# A nanobody against Lsr2

The surface this nanobody covers on Lsr2, a protein from Micromonosporaceae, is made of helices and neighbouring loops, with nonpolar and charged side chains lying close together. Every structure and every effect on binding described here is computed, and none is measured.

Target sequence: MQRIVHINAAETLGEIPIPVHVTAEDEHFAVLAVVVHAAEEWPAGPVCRNERVPHPCRLHRWGREVLRRRGLSDARVEELAARTRADLSRRGARR

Starting nanobody: QVQLVESGGGLVQAGDSLRLSCAASGRYFLIMDMGWFRQAPGKERERVASIRYSGDSTDYADSVKGRFTISRDNAKRTLYLQMNTLKPEDTAVYYCAAGWGRYLEYWGQGTQVTVSS

The two are predicted to dock like this:
Amino acid sequence: MQRIVHINAAETLGEIPIPVHVTAEDEHFAVLAVVVHAAEEWPAGPVCRNERVPHPCRLHRWGREVLRRRGLSDARVEELAARTRADLSRRGARR
Amino acid sequence: QVQLVESGGGLVQAGDSLRLSCAASGRYFLIMDMGWFRQAPGKERERVASIRYSGDSTDYADSVKGRFTISRDNAKRTLYLQMNTLKPEDTAVYYCAAGWGRYLEYWGQGTQVTVSS
């Protein structure tokens, strides 16, 4: 039986799979996801900076769950995120 | 690890069209934003076009708006740049890049485009 797939990539992407075995590369992308898809404060509530949807967006949620499965506490995740934000600022990345 | 390989460059005349391709690999390609950049001799690298991983949002440098179109085919893991009405000032090495937002961590080795008058 052939399934008809209707793809609107922005609207139909489900939750992104969590790696069974979290590697250092997975952790790297997870920290970037947390930082890039951070909350931007608006009167109607926080909005994901990169996706312009209500925060937290799928990529932010994915990033935090990968880091949690890696064994990182919320406090440690915030430390890594802060270091990554500082590094991106030094490189001239837009924030 | 994401690997990016550009192709489709060459020598063409002003007014011609050319399509660049960028083959991408790696487990996170489908969730990465991508873009095309170019660098002419003696100049800084500049952004040409970018596209969100969703495919719904594109952005272009003013110098190429209306002439260039960025697109992606996630099933083929390929990024495209359709370049129409080429001008001598479009001569450059063109690079494919991938990442998130303005932070693009992965780069191809580039493909030369030369537009003669």
């Amino acid at each position: 039986m052939q399934r008809i797939v209707h793809i609107n990539a922005a609207e139909t992407l489900g939750e992104i799979p969590i790696p069974v075995h979290v590697t250092a590369e997975d952790e790297h992308f997870a920290v970037l996801a947390v930082v890039v898809h951070a909350a931007e404060e608006w009167p109607a509530g926080p909005v994901c900076r990169n996706e312009r949807v209500p925060h937290p967006c799928r990529l932010h949620r994915w990033g935090r769950e990968v880091l949690r499965r890696r064994g990182l506490s919320d406090a440690r995740v915030e430390e890594l995120a802060a270091r990554t934000r500082a590094d991106l600022s030094r490189r001239g990345a837009r924030r | 690890q994401v690997q990016l390989v550009e192709s489709g460059g060459g020598l063409v005349q002003a007014g011609d069209s050319l399509r660049l391709s960028c083959a991408a690999s790696g487990r996170y390609f489908l969730i990465m934003d991508m873009g095309w950049f170019r660098q002419a001799p003696g100049k800084e690298r500049e952004r040409v076009a970018s596209i969100r991983y969703s495919g719904d949002s594109t952005d272009y440098a003013d110098s190429v708006k209306g002439r260039f179109t960025i697109s992606r085919d996630n099933a083929k893991r390929t990024l495209y740049l359709q370049m129409n009405t080429l001008k001598p000032e479009d001569t450059a090495v063109y690079y494919c890049a991938a990442g998130w937002g303005r932070y693009l961590e992965y780069w191809g080795q580039g493909t030369q485009v030369t537009v003669s008058s």

Residues are numbered sequentially along each chain, not by an antibody scheme. Each step makes one or more swaps in the best design so far, beginning with a nanobody that has no reliable modelled position on the target.

## Across the binder's CDR loops

What happens when the binder takes valine in place of Ile31, aspartate in place of Tyr53 and aspartate in place of Ser54? Predicted binding is about the same. CDR1 loses a little bulk and CDR2 gains negative charge, but the binder still finds no settled position, so the starting design stays.

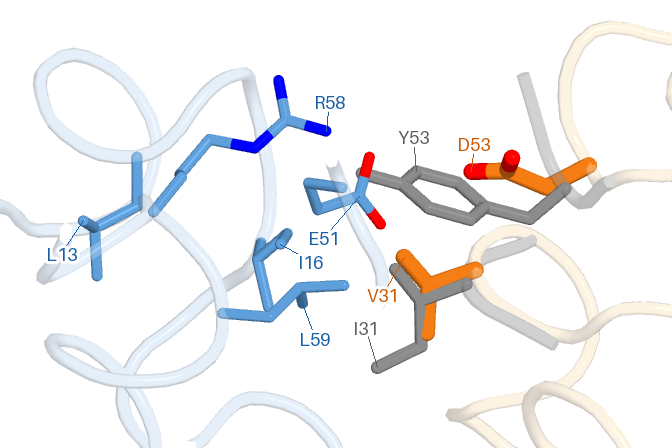
Aspartate in place of Tyr53 and valine in place of Ile31 near the target's Ile16, Glu51, Arg58 and Leu59, with old side chains gray, new ones orange and target residues blue. Here and below, any dashes link polar atoms that lie close in one sampled model; the text counts only contacts that most of the models share.

How does methionine in place of the binder's Tyr53 fare? It is predicted to be harmless, but no help. A flexible nonpolar chain in CDR2 leaves the docking as uncertain as the aromatic ring does, and it is not kept.

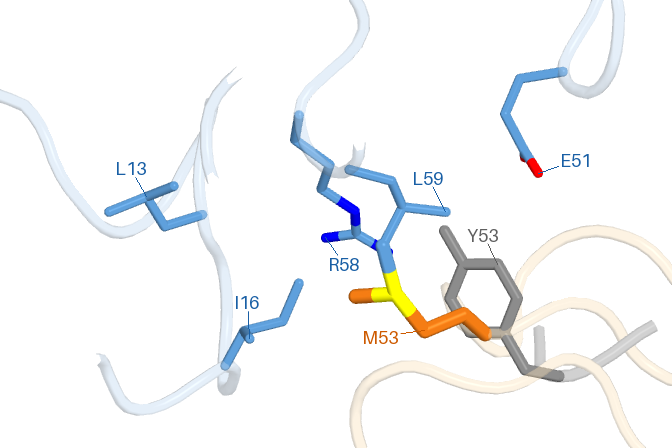
Methionine in place of Tyr53, with the target's Ile16, Glu51, Arg58 and Leu59.

What about glutamine in place of Glu105, in the binder's CDR3? Predicted binding hardly moves. The swap removes a negative charge while preserving shape, yet no dependable complex emerges, and glutamate stays.

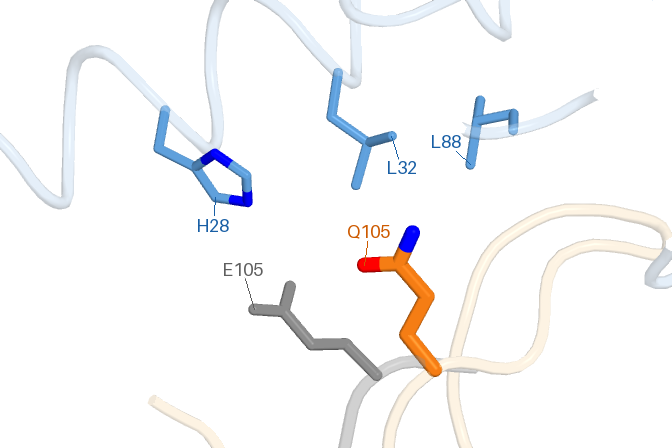
Glutamine in place of Glu105, with the target's His28, Leu32 and Leu88.

What does methionine in place of the binder's Arg102 do? It is expected neither to help nor to hurt. Taking a positive charge out of CDR3 leaves the binder without a credible placement, so this swap is dropped too.

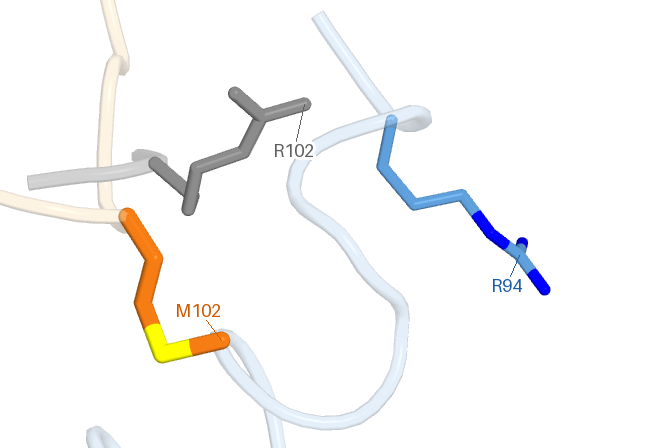
Methionine in place of Arg102, with the target's Arg94.

Suppose the binder has threonine in place of Tyr28, serine in place of Arg52 and aspartate in place of Glu105: what follows? Predicted binding is essentially unchanged. Each CDR gets a shorter side chain, but there is still no trustworthy interface to interpret, and none of the swaps is retained.

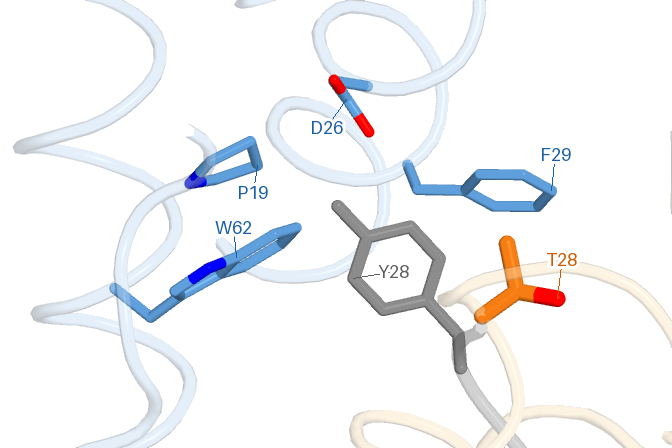
Threonine in place of Tyr28, with the target's Pro19, Asp26, Phe29 and Trp62.

How does the binder respond to asparagine in place of Arg102, serine in place of Tyr103 and leucine in place of Glu105? The set is predicted to make no real difference. CDR3 sheds charged groups and a ring without the docking becoming any clearer. The starting nanobody remains the best design so far.

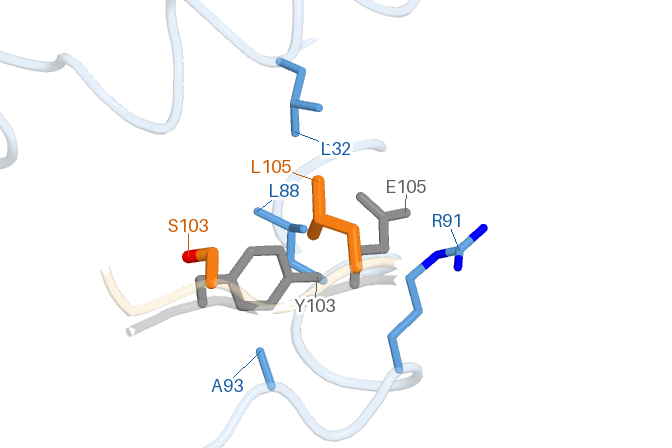
Leucine in place of Glu105 and serine in place of Tyr103 near the target's Leu32, Leu88 and Arg91, with the old binder laid onto the new pose.

What comes of serine in place of Gly55, in the binder's CDR2? Predicted binding is stronger, and the swap is carried forward. The binder now settles on the target, although the serine itself makes no lasting contact, so the contacts do not explain the gain. Serine allows fewer backbone shapes than glycine and may steady the loop.

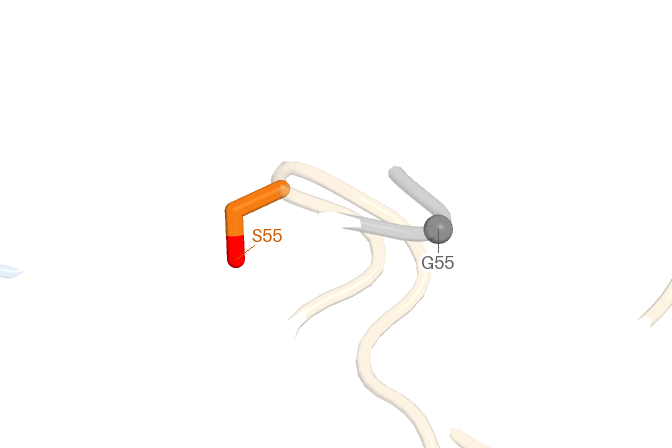
Serine in place of Gly55, with the old binder laid onto the new pose and no target residue near enough to draw.

## The CDR1 and CDR3 side of the interface

What is the effect of giving the binder asparagine in place of Tyr28, glycine in place of Asp56 and aspartate in place of Glu105? The combination is expected to help, and it becomes the best design so far. Asn28 keeps the tyrosine's hydrogen bond to the target's Asp26 and its contact with Phe29, but no longer reaches Trp62. Where Glu105 lay against the target's His28 and hydrogen-bonded to it, Asp105 forms a salt bridge with Arg91. Position 56 has no steady partner before or after.

The binder also shifts. Its Arg27 gains a hydrogen bond to the backbone of the target's His21, while its Ile31 leaves the target's Ile16. The new polar contacts may account for the gain, but no single swap can be credited.

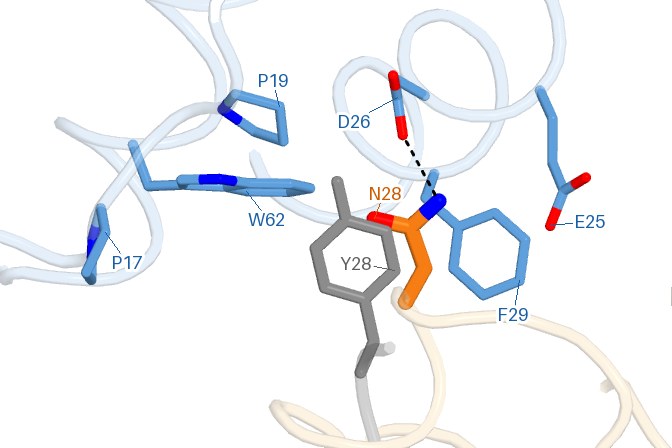
Asparagine in place of Tyr28, with the target's Asp26, Phe29 and Trp62.

What if the binder carries alanine in place of Ser54, phenylalanine in place of Tyr103 and tyrosine in place of Asp105? Predicted binding is weaker, so all are discarded. Lacking a hydroxyl, Ala54 loses the hydrogen bond to the target's Glu51 and only grazes it. Phe103 rests on the target's Val36 and Leu88 as tyrosine did. Tyr105 trades the salt bridge with the target's Arg91 for packing against Leu32 and Leu88, and the binder moves. The added nonpolar contact apparently fails to repay the lost polar ones.

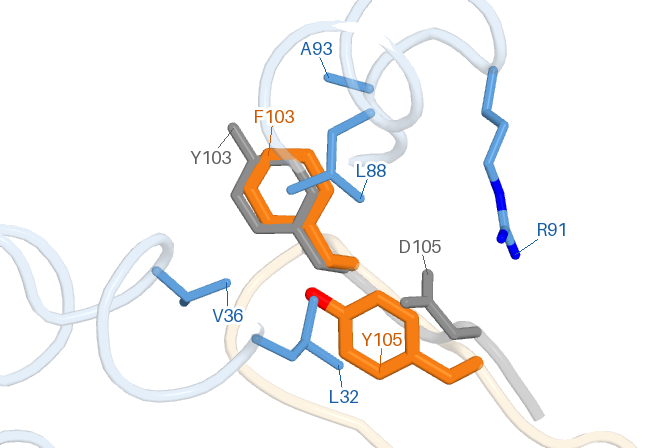
Tyrosine in place of Asp105 and phenylalanine in place of Tyr103, with the target's Leu32, Val36, Leu88 and Arg91.

How does isoleucine in place of the binder's Arg27 turn out? It is predicted to be very harmful, and arginine stays. Arg27 lies against the target's Pro19, hydrogen-bonds to the backbone of His21 and forms a salt bridge with Asp26. Isoleucine has neither the charge nor a side-chain hydrogen-bond donor, and with it the binder loses its defined position. This lone swap suggests that Arg27 is an anchor.

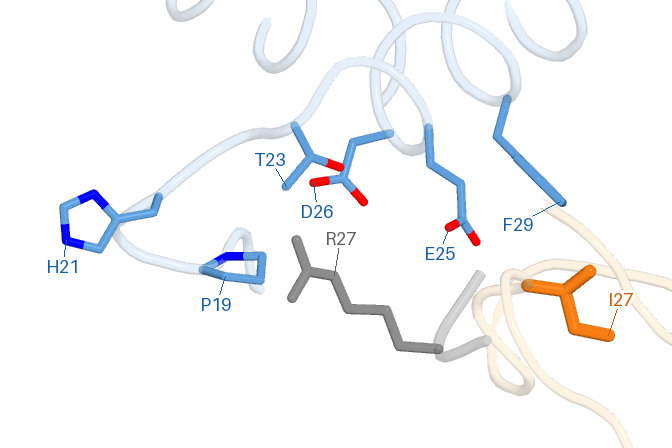
Isoleucine in place of Arg27 near the target's Pro19, His21 and Asp26, with the variant laid onto the earlier design's pose.

And with tyrosine in place of the binder's Arg27, along with histidine in place of its Arg52? Predicted binding is far weaker, and the pair is rejected. The docking again becomes unreliable. Besides the Arg27 contacts, the binder gives up Arg52's salt bridge with the target's Glu51 and its hydrogen bond to the backbone of Asn50. Tyrosine cannot supply a positive charge either, so position 27 may explain the drop, though the histidine could contribute.

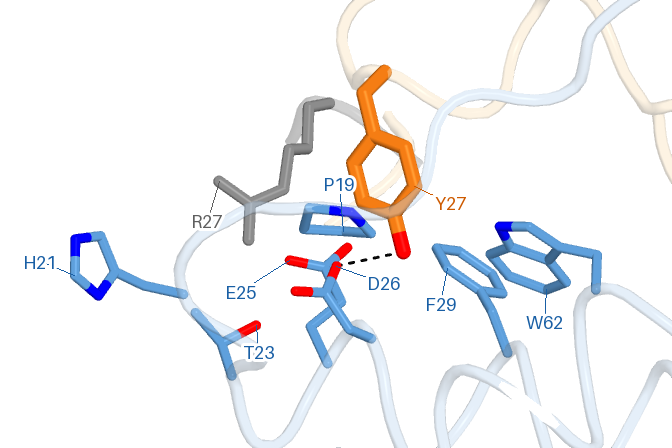
Tyrosine in place of Arg27, with the target's Pro19, His21, Asp26 and Phe29.

What results from tryptophan in place of the binder's Gly26 and phenylalanine in place of its Tyr106? These swaps are expected to hurt and are not kept. Gly26 only brushes the target's Glu25, whereas Trp26 reaches Phe29. Phe106 still lies on the target's Phe29 and also touches His28, but cannot make tyrosine's hydrogen bond to that histidine. Elsewhere, the binder's Asn28 reaches the target's Trp62, and its Tyr53 leaves the target's Ile16. Either the missing hydroxyl or the bulky new ring could be responsible.

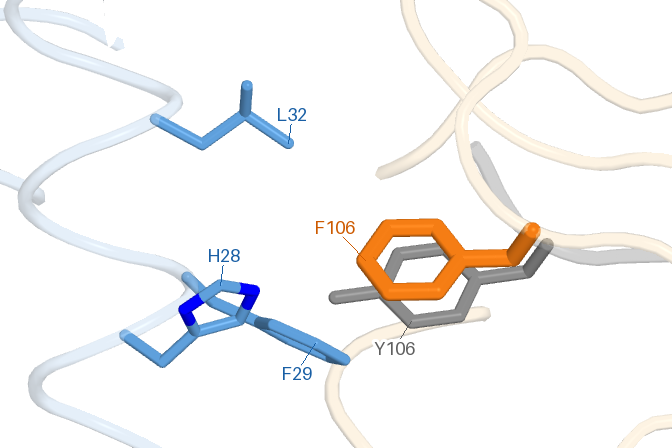
Phenylalanine in place of Tyr106, with the target's His28, Phe29 and Leu32.

## CDR2 and the nonpolar middle of the site

How does the binder do with leucine in place of Gly26 and proline in place of Tyr53? Predicted binding is stronger, and both are carried forward. Leu26 has no persistent contact. Tyr53 lay on the target's Ile16 and Leu59, and the compact proline sits against Leu59 and Glu51.

As the binder repositions, its Ile31 regains the target's Ile16, its Asp33 hydrogen-bonds to Asn50, and its Arg27 forms a salt bridge with Glu25 while leaving Pro19. The binder's Val2 comes away from the target. Proline may shape CDR2 for this new fit, but its effect cannot be separated from leucine's.

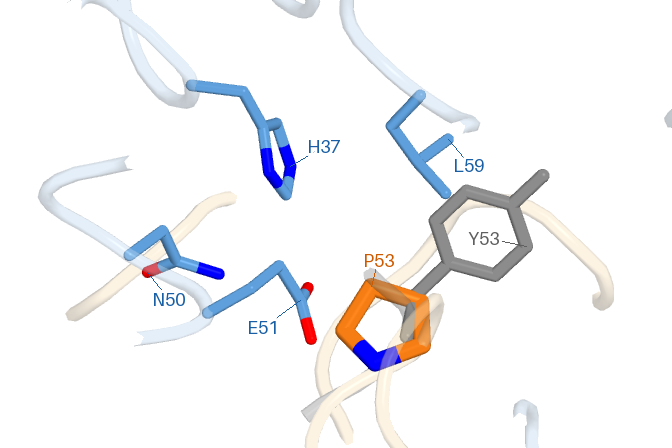
Proline in place of Tyr53 near the target's His37, Asn50, Glu51 and Leu59, with the old binder laid onto the new pose.

What does phenylalanine in place of Trp100 do in the binder's CDR3? It is predicted to be helpful, giving a new best design so far. Tryptophan touches the target's Phe29 and Leu32, while phenylalanine extends that packing to Ala33 and Val36. The binder's Met32 also meets the target's Phe29. The smaller ring probably fits this nonpolar helix face more closely, enough to offset the loss of Arg27's salt bridge with the target's Glu25 and of Ser54's contact with its Leu59.

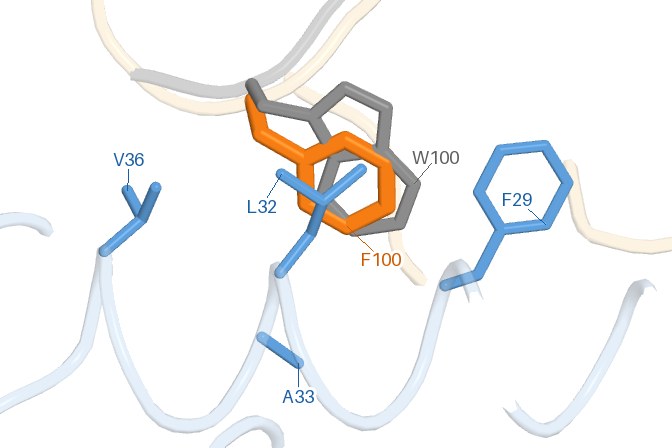
Phenylalanine in place of Trp100, with the target's Phe29, Leu32, Ala33 and Val36.

What changes with valine in place of the binder's Ile31, this time alone? The swap is predicted to be harmless, with no clear gain, and is not adopted. Both side chains nestle against the target's Ile16, Leu59 and Trp62, so isoleucine's extra carbon seems dispensable. The binder's Asn28 picks up contacts with the target's Asp26 and Trp62, to no evident benefit.

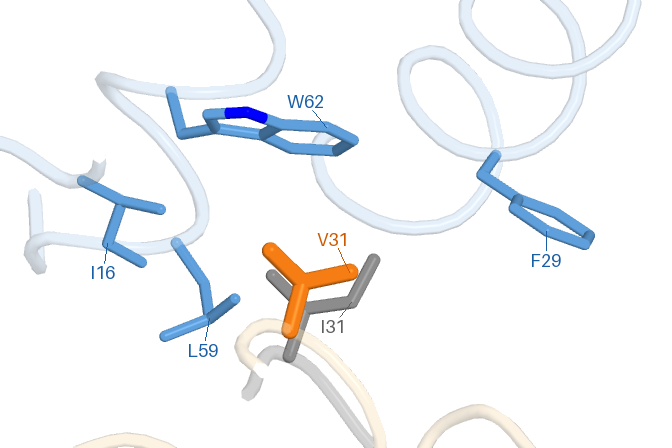
Valine in place of Ile31, with the target's Ile16, Phe29, Leu59 and Trp62.

What if the binder's valine in place of Ile31 comes with serine in place of Arg52 and aspartate in place of Ser54? Together they are expected to help, and all are kept. Val31 preserves the same packing. Arg52 lay against the target's Glu51 and bonded to the backbone of Asn50, while the short Ser52 hydrogen-bonds to Glu51 directly. Asp54 retains a backbone hydrogen bond to Glu51, turns serine's hydrogen bond with the target's Arg58 into a salt bridge, and packs against Arg58 and Leu59. That may outweigh placing a negative charge near Glu51.

The binder's Gly56 also takes over from Ser55 in bonding to the target's Glu51, and its Pro53 moves from Glu51 to His37. Since valine alone is neutral, the gain probably comes from CDR2. Each of these swaps appeared earlier in the undocked starting design without benefit, so their value seems to depend on context.

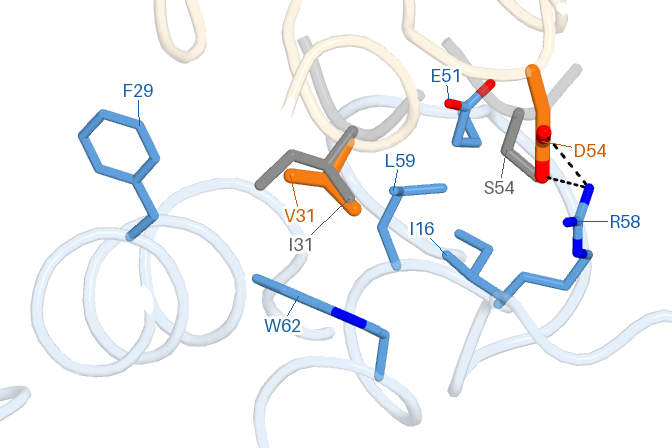
Aspartate in place of Ser54 and valine in place of Ile31, with the target's Ile16, Glu51, Arg58, Leu59 and Trp62.

Where does the binder stand with alanine in place of Val31, valine in place of Ser52 and valine in place of Phe100? Predicted binding is much weaker, and the set is dropped. Ala31 touches the target's Phe29 and Trp62 but loses Ile16 and Leu59. Val52 meets the target's Glu51 with no hydroxyl to bond to it. Val100 keeps the target's Phe29 and Leu32 and exchanges Ala33 for Val36. The binder's Leu30, Pro53 and Gly56 lose contacts as well. Underfilled nonpolar patches and a poorly partnered Glu51 are plausible causes, in unknown proportions.

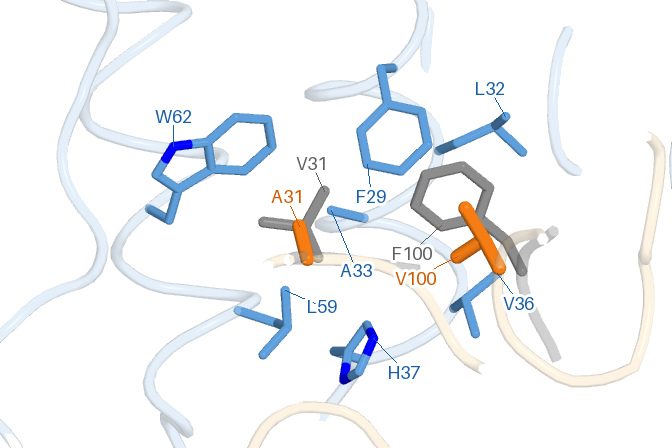
Valine in place of Phe100 and alanine in place of Val31, with the target's Phe29, Leu32, Ala33, Val36, Leu59 and Trp62.

## Around the target's Asp26 and Phe29

What is the result of lysine in place of the binder's Asn28 and asparagine in place of its Tyr106? The pair is predicted to be harmful and is not kept. Lys28 converts the hydrogen bond with the target's Asp26 into a salt bridge and still touches Phe29. However, Asn106 lets go of the target's Phe29, and the binder's Arg27 loses Pro19 and the backbone of His21. Lysine may displace the neighbouring arginine, or the missing aromatic ring may matter more.

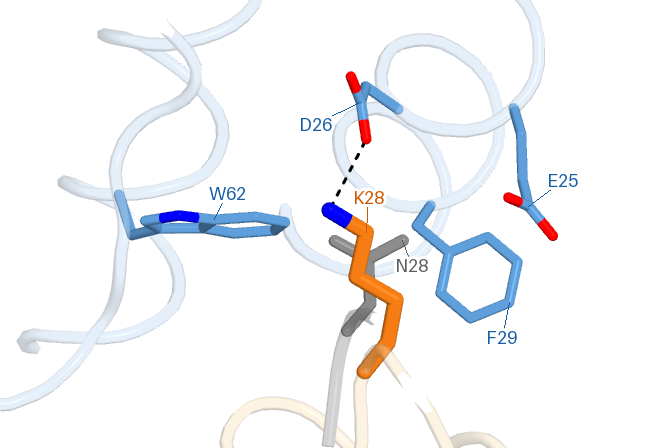
Lysine in place of Asn28, with the target's Glu25, Asp26, Phe29 and Trp62.

## The whole interface

The best design overall comes from the step that combines Val31, Ser52 and Asp54. It also carries Leu26, Asn28, Pro53, Ser55, Gly56, Phe100 and Asp105 from earlier steps. Its predicted binding is far stronger than the starting nanobody's, and its interface is modelled with confidence.

Final nanobody: QVQLVESGGGLVQAGDSLRLSCAASLRNFLVMDMGWFRQAPGKERERVASISPDSGSTDYADSVKGRFTISRDNAKRTLYLQMNTLKPEDTAVYYCAAGFGRYLDYWGQGTQVTVSS

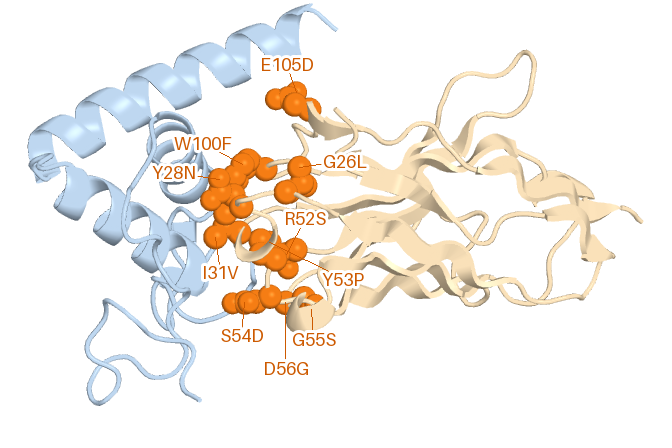
The whole final complex, with the target pale blue, the binder pale orange and side chains that differ from the start as orange spheres.

The predictions favor a nonpolar centre held between polar contacts. In the centre, binder position 100 suits phenylalanine against the target's Phe29, Leu32 and Ala33. Position 31 suits valine or isoleucine against the target's Ile16, Leu59 and Trp62. The binder's Met32 and Tyr106 add cover on the target's Phe29, and its Pro53 rests on His37 and Leu59.

Around this, the clearest preference is for arginine at binder position 27, facing the target's Asp26 and His21 backbone, with neutral, polar Asn28 beside it. Evidence from combined swaps also favors a small hydrogen-bonding residue at 52 for the target's Glu51, and aspartates at 54 and 105 for its Arg58 and Arg91. Serine at 55 is favored for reasons the contacts leave unclear.

Above all, the predictions argue against replacing Arg27 with an uncharged side chain. More tentatively, they discourage shrinking positions 31 and 100 to alanine and valine, removing the tyrosine at 106, or giving up polar contacts at 52, 54 and 105 for nonpolar ones.